The starting design was a 90-residue helical minibinder against the small subunit of 3-isopropylmalate dehydratase from Dysosmobacter. All structures described here were computed, and every statement about binding rests on a prediction for the interface, not on a measurement.

Target sequence: MKEHEKSRVWLFGDNVNTDLMSPGYTWNMEWSEAKKHILVNHPRFAPEVREGDIIVAGDNFGCGSSREAAPQNLLKLGVKAVVARSFARIFFRNSIALGLPVIVSRDAASILKDGDLVSLDIENDTFQKEDGMDIGMEPYSGELLDMIKSGGMMSRLKAMKEKGEI

Starting binder sequence: EESYFEKELKKFGLDDFELAQLLKLWKAIDKYFDKIDHADDEEDIKEFAKDLYEFLKNFLEKSDEKYKPKVKKIIKIFADLFKAIIKYAR

Co-folded model of the target and the binder:
Amino acid sequence: MKEHEKSRVWLFGDNVNTDLMSPGYTWNMEWSEAKKHILVNHPRFAPEVREGDIIVAGDNFGCGSSREAAPQNLLKLGVKAVVARSFARIFFRNSIALGLPVIVSRDAASILKDGDLVSLDIENDTFQKEDGMDIGMEPYSGELLDMIKSGGMMSRLKAMKEKGEI
Amino acid sequence: EESYFEKELKKFGLDDFELAQLLKLWKAIDKYFDKIDHADDEEDIKEFAKDLYEFLKNFLEKSDEKYKPKVKKIIKIFADLFKAIIKYAR
């Protein structure tokens, strides 16, 4: 079971803002070009990120102006989740609405390094290093888990339309 | 001034009534989240949550009877989003 859920870590610091995740100059670009400019404050992230990787960061991830495209760009890169010590509230809201898992962990950014392998199980609130060391995460249950499992608010609305419920 | 979510909602093929309700609710909830983001303490956040609850209740009550079942389902999605977020305001 551990080999099924290992994710590679990309470590960031504090105050990673929405301009870094959705730079204004990329809005007219095709995705194949725009993706090269995301989170360039980390020199290897854009060229090396792969489906299933996670971002680990410090305080205030997603600060700055509201940019709904910021969490969407992370989803389009294949980022499985963002784990941070704290999030700007509006980025947190937009991420949950789009179905991007955003997880609070006090210690992740202090424990982990670029390239570390981890397992993250939001259904059971477990977050562990490859060797089984518990990193820890805030509980991810109730409405938050339900929203993420459904793929976010937009996915719920789409499913309801397809079922004829709206 | 159309948000990304508003653009995506228009792609769902919703009828004019459904779209208008979703846009009204999205804008209203956005205003309540803005208040919560600028709140000074937990009591203010609880008060804004109560205000949102009353807004959603009144929104449903004022809806045309033939549309109430749809409006109720739409409101539940936004209520679930709000509940998911409010835990991190504490």

The binder sat on the target through helices 1, 2 and 4. On helix 1, Y4 and F5 lay against target E68 and L98, while F5, L9 and F12 covered target M154. Helix 2 placed W26 on target M153, and D30 and F33 on target R93. Along helix 4, I77, L81, I85 and Y88 followed a largely hydrophobic strip that included target F92, I96, L144, M153 and L157, and D80 formed a salt bridge with target R156.

Each step mutated the binder and was compared with the reference, meaning the best design up to that point.

The first step, F12D, was predicted to diminish binding. F12 on helix 1 had packed against target M154, L157 and K158, whereas the aspartate reached only target K158 and K161. A negative charge might seem well suited to those lysines, but no salt bridge appeared, and the lost hydrophobic cover probably mattered more. The starting design remained the reference.

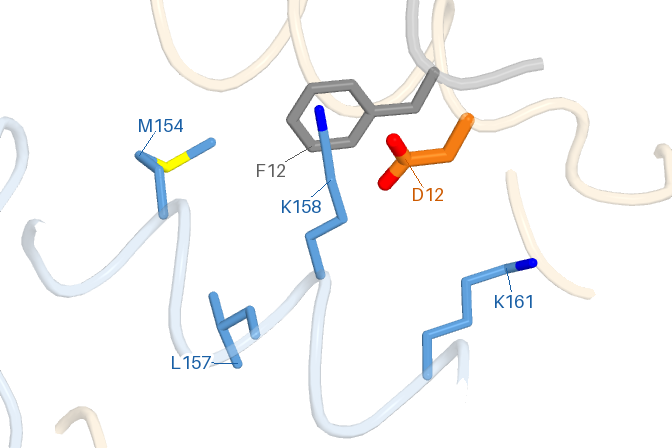
F12D with target M154, L157, K158 and K161, showing the old side chain in gray, the new one in orange and the target residues in blue. The close-ups each come from a single predicted structure, whose polar contacts are dashed; the text goes by what most predictions agree on, which may be fewer bonds.

D30K/I36R was computed to be strongly unfavorable. On helix 2, D30 had formed a salt bridge with target R93, and the backbone of I36 had hydrogen-bonded to target R89. The mutant could not be placed on the target with confidence, so its contacts were unknown. Putting positive charges opposite these arginines plausibly caused repulsion, though neither mutation could be blamed individually.

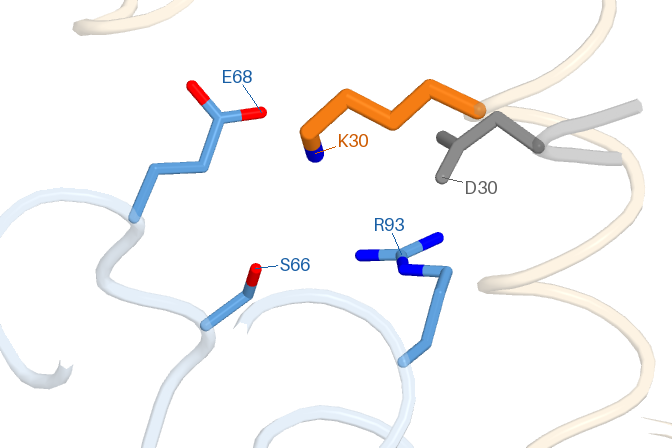
D30K with target S66, E68 and R93.

With F5E/E8Q, predicted binding was essentially unchanged. F5 had packed on target E68, A97, L98 and M154. The glutamate retained only the packing on M154 and brought its charge close to that of E68, and binder Y4 lost its backbone hydrogen bond to E68. Further along helix 1, Q8 settled onto target M154, which E8 had only grazed. That gain may have offset the losses, but the pair was not kept.

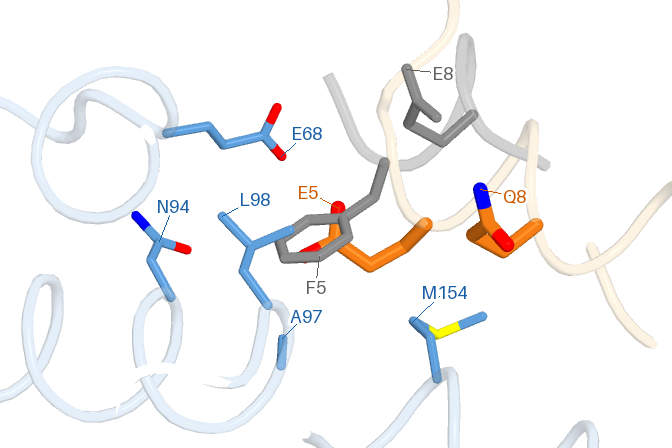
F5E/E8Q with target E68, N94, A97, L98 and M154.

D80Q/I85W, on helix 4, was computed to be about neutral. Q80 replaced the salt bridge to target R156 with a hydrogen bond to the same residue. W85 gave up the isoleucine's contact with target F92, but stayed on R93, packed against R89 and hydrogen-bonded to the R89 backbone. The new contacts seemed to be a fair exchange for the old ones, and the reference did not change.

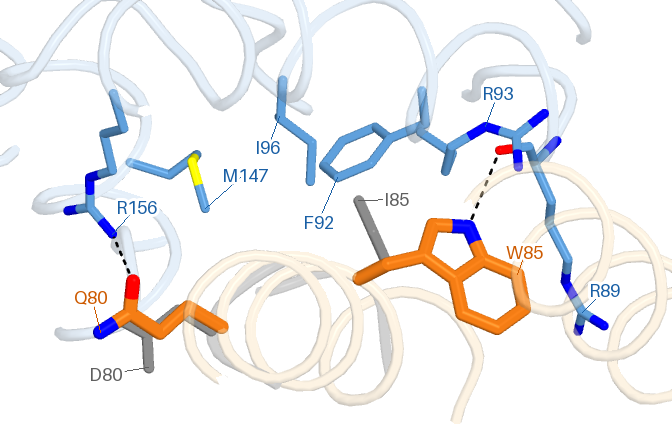
D80Q/I85W with target R89, F92, R93, I96, M147 and R156.

A89I was predicted to boost binding. In the binder's C-terminal loop, the alanine had already rested against target R89. The isoleucine kept that packing and added a hydrogen bond through its backbone, although binder Y88 lost contact with target V104. The larger side chain may have fitted better along the aliphatic part of the arginine and steadied the end of the chain. This design became the reference.

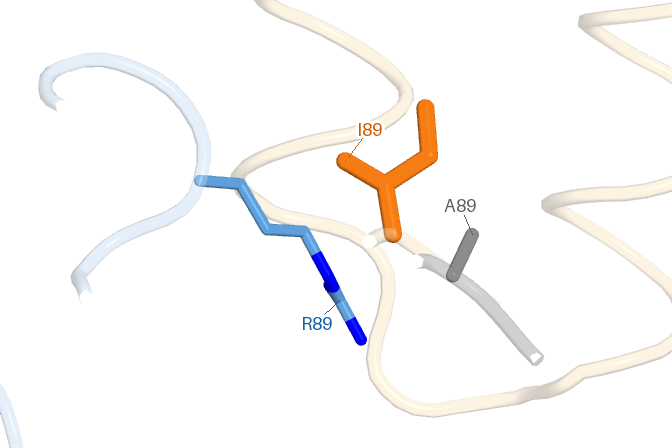
A89I with target R89.

D37E/A84I made little difference to predicted binding. On helix 2, E37 still touched target I90 but lost the aspartate's packing on R89 and its hydrogen bond to the I90 backbone. On helix 4, I84 extended the alanine's contacts with target E143 and L144 to F92, I96 and M147. However, binder L81 came off target A97 and binder I85 came off target I96, so the added bulk may have redistributed the packing without improving it. Neither mutation was retained.

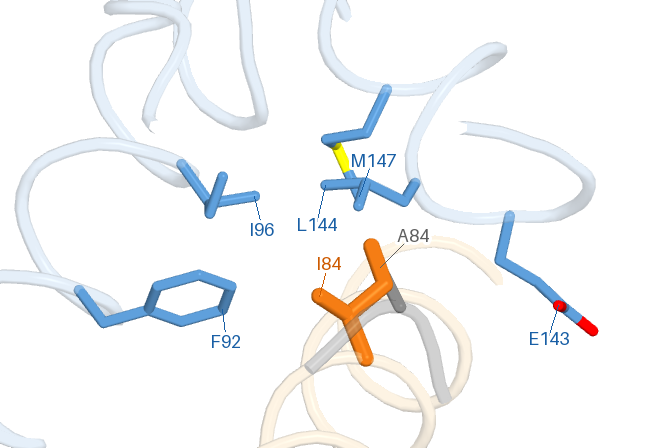
A84I with target F92, I96, E143, L144 and M147.

K70E was computed to be unfavorable. Lysine and glutamate both packed on target I166 from this helix 4 position, so the local contact did not explain the result. The charge reversal near target E165 could have contributed. Further along the helix, binder D80 lost its salt bridge with target R156 and lay close to the like charge of E143, while L81 and I85 lost some packing. K70 stayed.

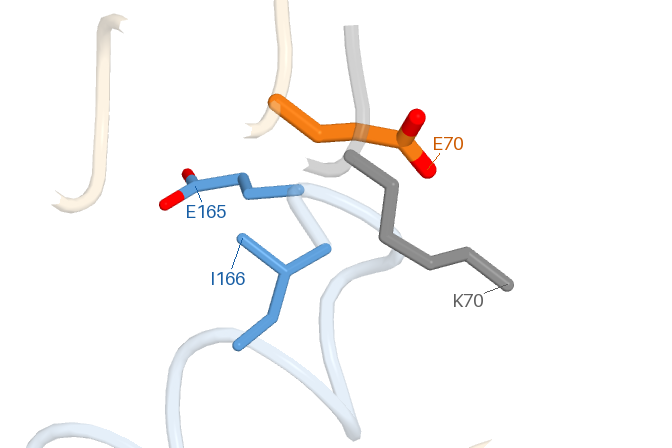
K70E with target E165 and I166.

The prediction for D30L was diminished binding. The aspartate had both packed on target R93 and formed a salt bridge with it, whereas the leucine hardly reached it. Binder D37 took up a salt bridge with R93, apparently without making up the loss. This suggested that position 30 needed a polar group able to engage the arginine, and the mutation was dropped.

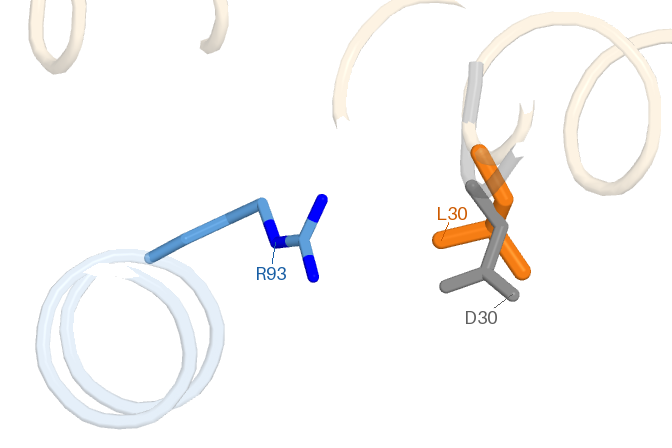
D30L with target R93.

L9F/F12I was computed to be favorable. In the reference, L9 made only glancing contact with target M154 and L157, but F9 packed on both and on M153 as well. I12 remained on target L157 and traded M154 and K158 for K161. Binder F5 also gained target N94, and binder L14 gained target I166. Flexible methionine side chains pack well around aromatic rings, so moving the ring along helix 1 plausibly filled this patch better while keeping position 12 hydrophobic. The contributions could not be separated, and both mutations entered the reference.

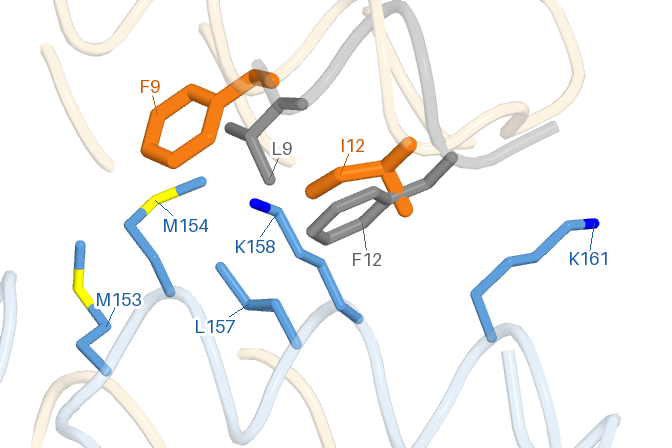
L9F/F12I with target M153, M154, L157, K158 and K161.

F5V/F33E was predicted to diminish binding. F5 had spread across target E68, N94, A97, L98, M153 and M154, and the valine reached only E68 and M154. On helix 2, E33 formed a salt bridge with target R93 but gave up the phenylalanine's packing on R89 and I90. The new charge pair seemed insufficient to replace the lost aromatic surface. Since F5 had earlier been replaced at no net cost in F5E/E8Q, the decline could not simply be assigned to position 5. Both phenylalanines stayed.

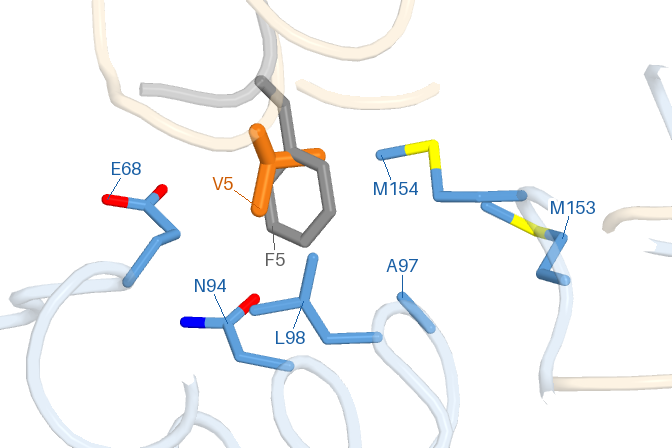
F5V with target E68, N94, A97, L98, M153 and M154.

For A39I, the computed effect was unfavorable. In the loop after helix 2, alanine and isoleucine alike only brushed target R89, so the extra bulk added no packing. Binder I85 meanwhile lost target F92 and I96, which may have been the cost, although the contacts did not show how the loop caused it. The alanine was kept.

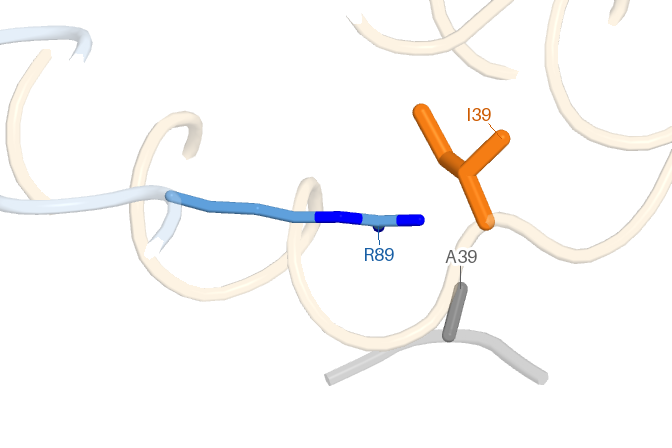
A39I with target R89, with the old binder laid onto the new pose.

K11M/D34E was predicted to boost binding. Neither position 11 on helix 1 nor position 34 on helix 2 had a persistent contact with the target, before or after mutation. The gains appeared at the binder's C-terminus, where R90 formed a salt bridge with target E138 and a backbone hydrogen bond to target R89. Any effect was presumably indirect, and the contacts did not reveal its route. Both mutations were carried into the reference.

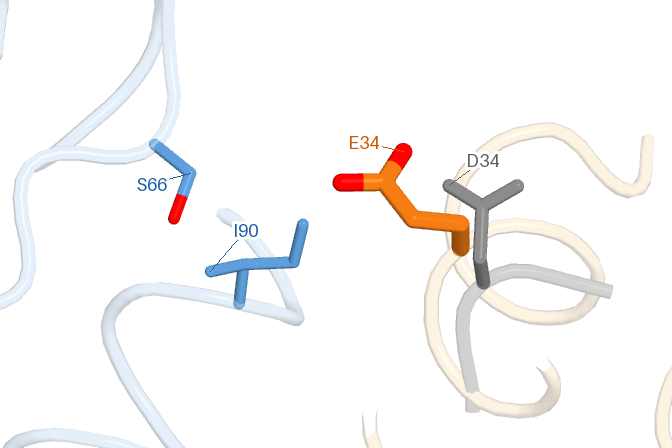
D34E with target S66 and I90.

W26D/D80V was computed to be highly unfavorable. W26 had packed on target R93 and M153, while D26 formed a salt bridge with R93 and left the methionine. V80 exchanged the salt bridge with target R156 for packing on E143 and M147. Binder S3, Y4 and F5 also lost their hydrogen bonds to target E68. Removing both a large central side chain and the polar partner of R156 probably disturbed the seating of the whole binder, and the pair was discarded.

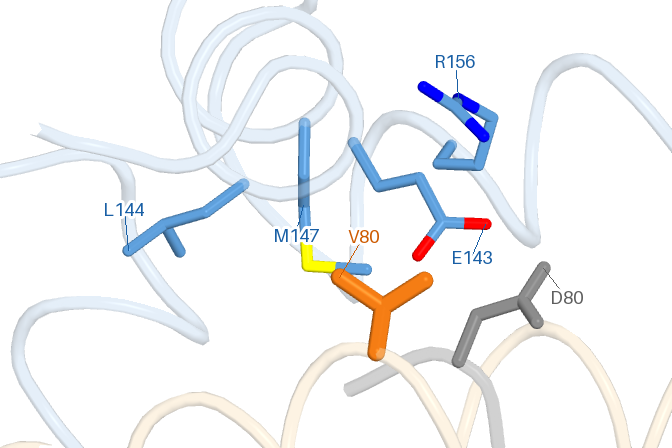
D80V with target E143, L144, M147 and R156.

A drop in binding was predicted for I77V/D80V. The shorter V77 remained on target R156, L157 and M160 but no longer reached M153. V80 packed on target E143, L144 and M147 in place of the R156 salt bridge, and the N-terminal hydrogen bonds to target E68 again disappeared. Unlike the earlier glutamine at position 80, valine could not hydrogen-bond to R156 through its side chain. That may have mattered, as may the lost methionine contact. The reference stood.

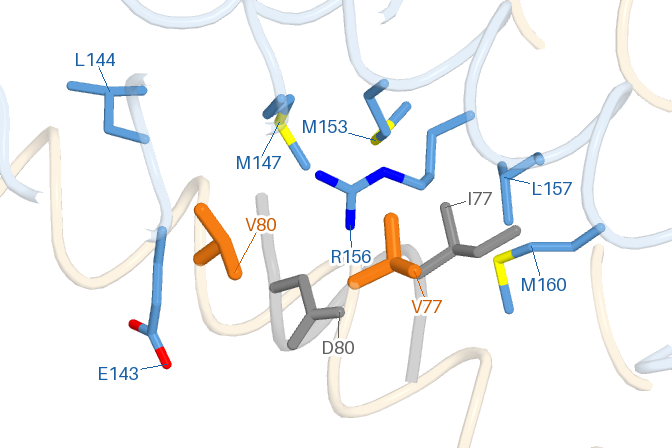
I77V/D80V with target E143, L144, M147, M153, R156, L157 and M160.

W26D/I85T was predicted to diminish binding sharply. D26 again paired with target R93 at the expense of packing on M153, and this time binder F5 and F9 came off that methionine too. The smaller, polar T85 kept target F92 but lost R93 and I96. The large declines in both designs carrying W26D pointed to the tryptophan as important, although it was never mutated alone. Neither change was kept.

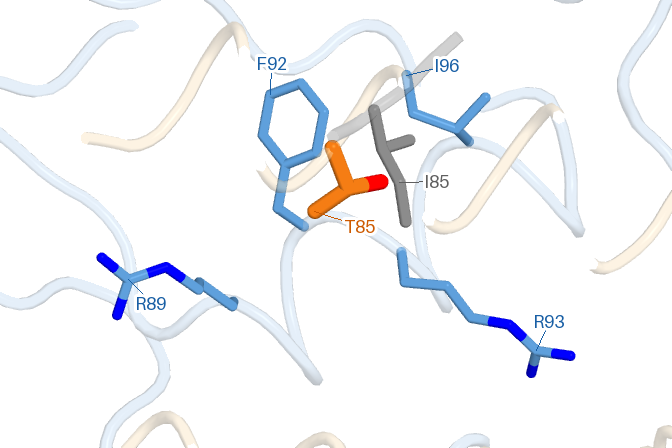
I85T with target R89, F92, R93 and I96.

D37Y/F78N was computed to be very unfavorable. Y37 packed on target R89, but lost the aspartate's backbone hydrogen bond to it and the contact with target I90. On helix 4, F78 had packed on target M153, which N78 scarcely reached. The hydrogen bonds from the binder's N-terminus to target E68 were also lost. A small polar residue was probably a poor match for the hydrophobic center, though the tyrosine could have shared the blame. The pair was rejected.

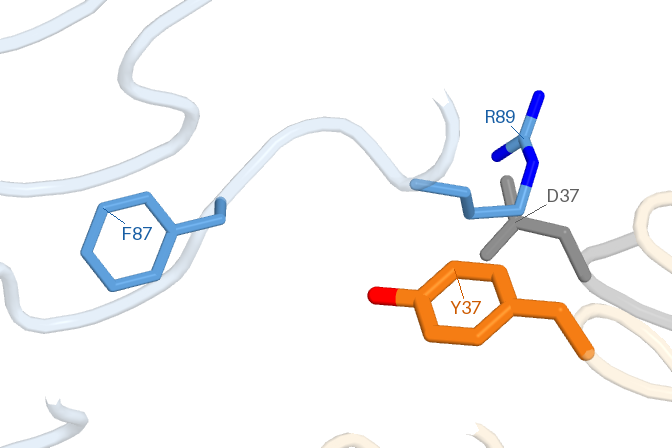
D37Y with target F87 and R89, with the old binder laid onto the new pose.

D30N/D37E left predicted binding about where it had been. N30 held target R93 through a hydrogen bond instead of a salt bridge, and removed a negative charge that had sat close to target E68. E37 preserved the aspartate's contacts and added hydrogen bonds to the backbone of target R89 and I90. Set beside D30L, this suggested that a polar partner for R93 could suffice without a full charge. The reference was unchanged.

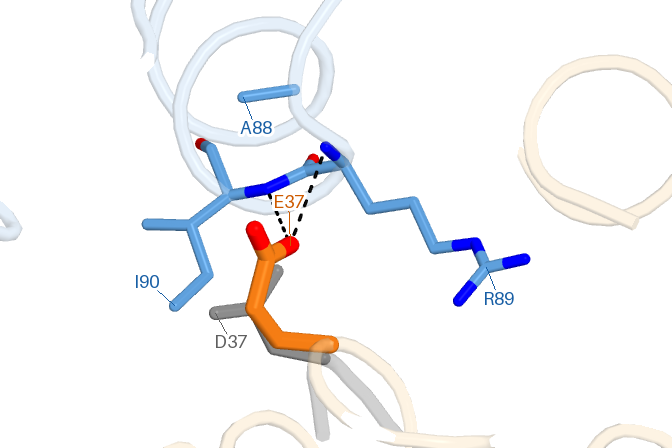
D37E with target A88, R89 and I90.

The best design overall was L9F/K11M/F12I/D34E/A89I. It was predicted to bind far better than the starting design, and its interface was modelled with confidence.

Final binder sequence: EESYFEKEFKMIGLDDFELAQLLKLWKAIDKYFEKIDHADDEEDIKEFAKDLYEFLKNFLEKSDEKYKPKVKKIIKIFADLFKAIIKYIR

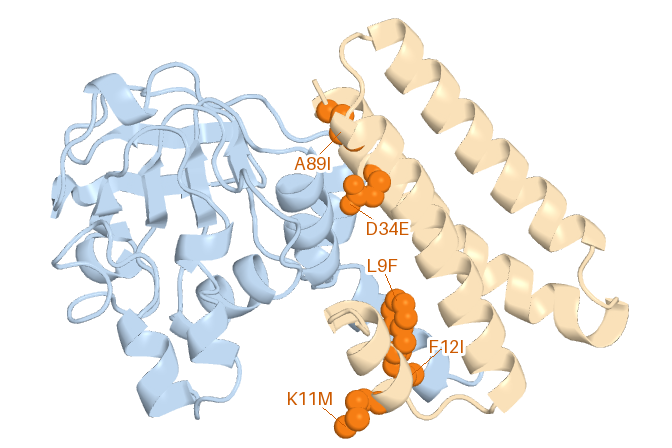
The whole final complex, with the target in pale blue, the binder in pale orange and the side chains that differ from the start as orange spheres.

Taken together, the predictions favored broad hydrophobic cover of target M153, M154 and L157. The binder supplied it with aromatic rings at positions 5, 9, 26 and 78 and aliphatic side chains at 12, 77 and 81. It continued over target F92, I96 and L144 with I85 and Y88, and onto target R89 with F33 and I89. Around this surface, the predictions favored acidic or amide side chains at binder positions 30 and 80 to engage target R93 and R156. The best design also had N-terminal hydrogen bonds to target E68 and a salt bridge from binder R90 to target E138.

The predictions argued against small polar or acidic replacements at binder positions 12, 26 and 78, even where a salt bridge was gained. They also disfavored nonpolar residues at 30 and 80, added positive charge facing target R89 and R93, glutamate at 70 and extra bulk at 39. Because many of these mutations were made in pairs, the overall pattern was better supported than the role of any one residue.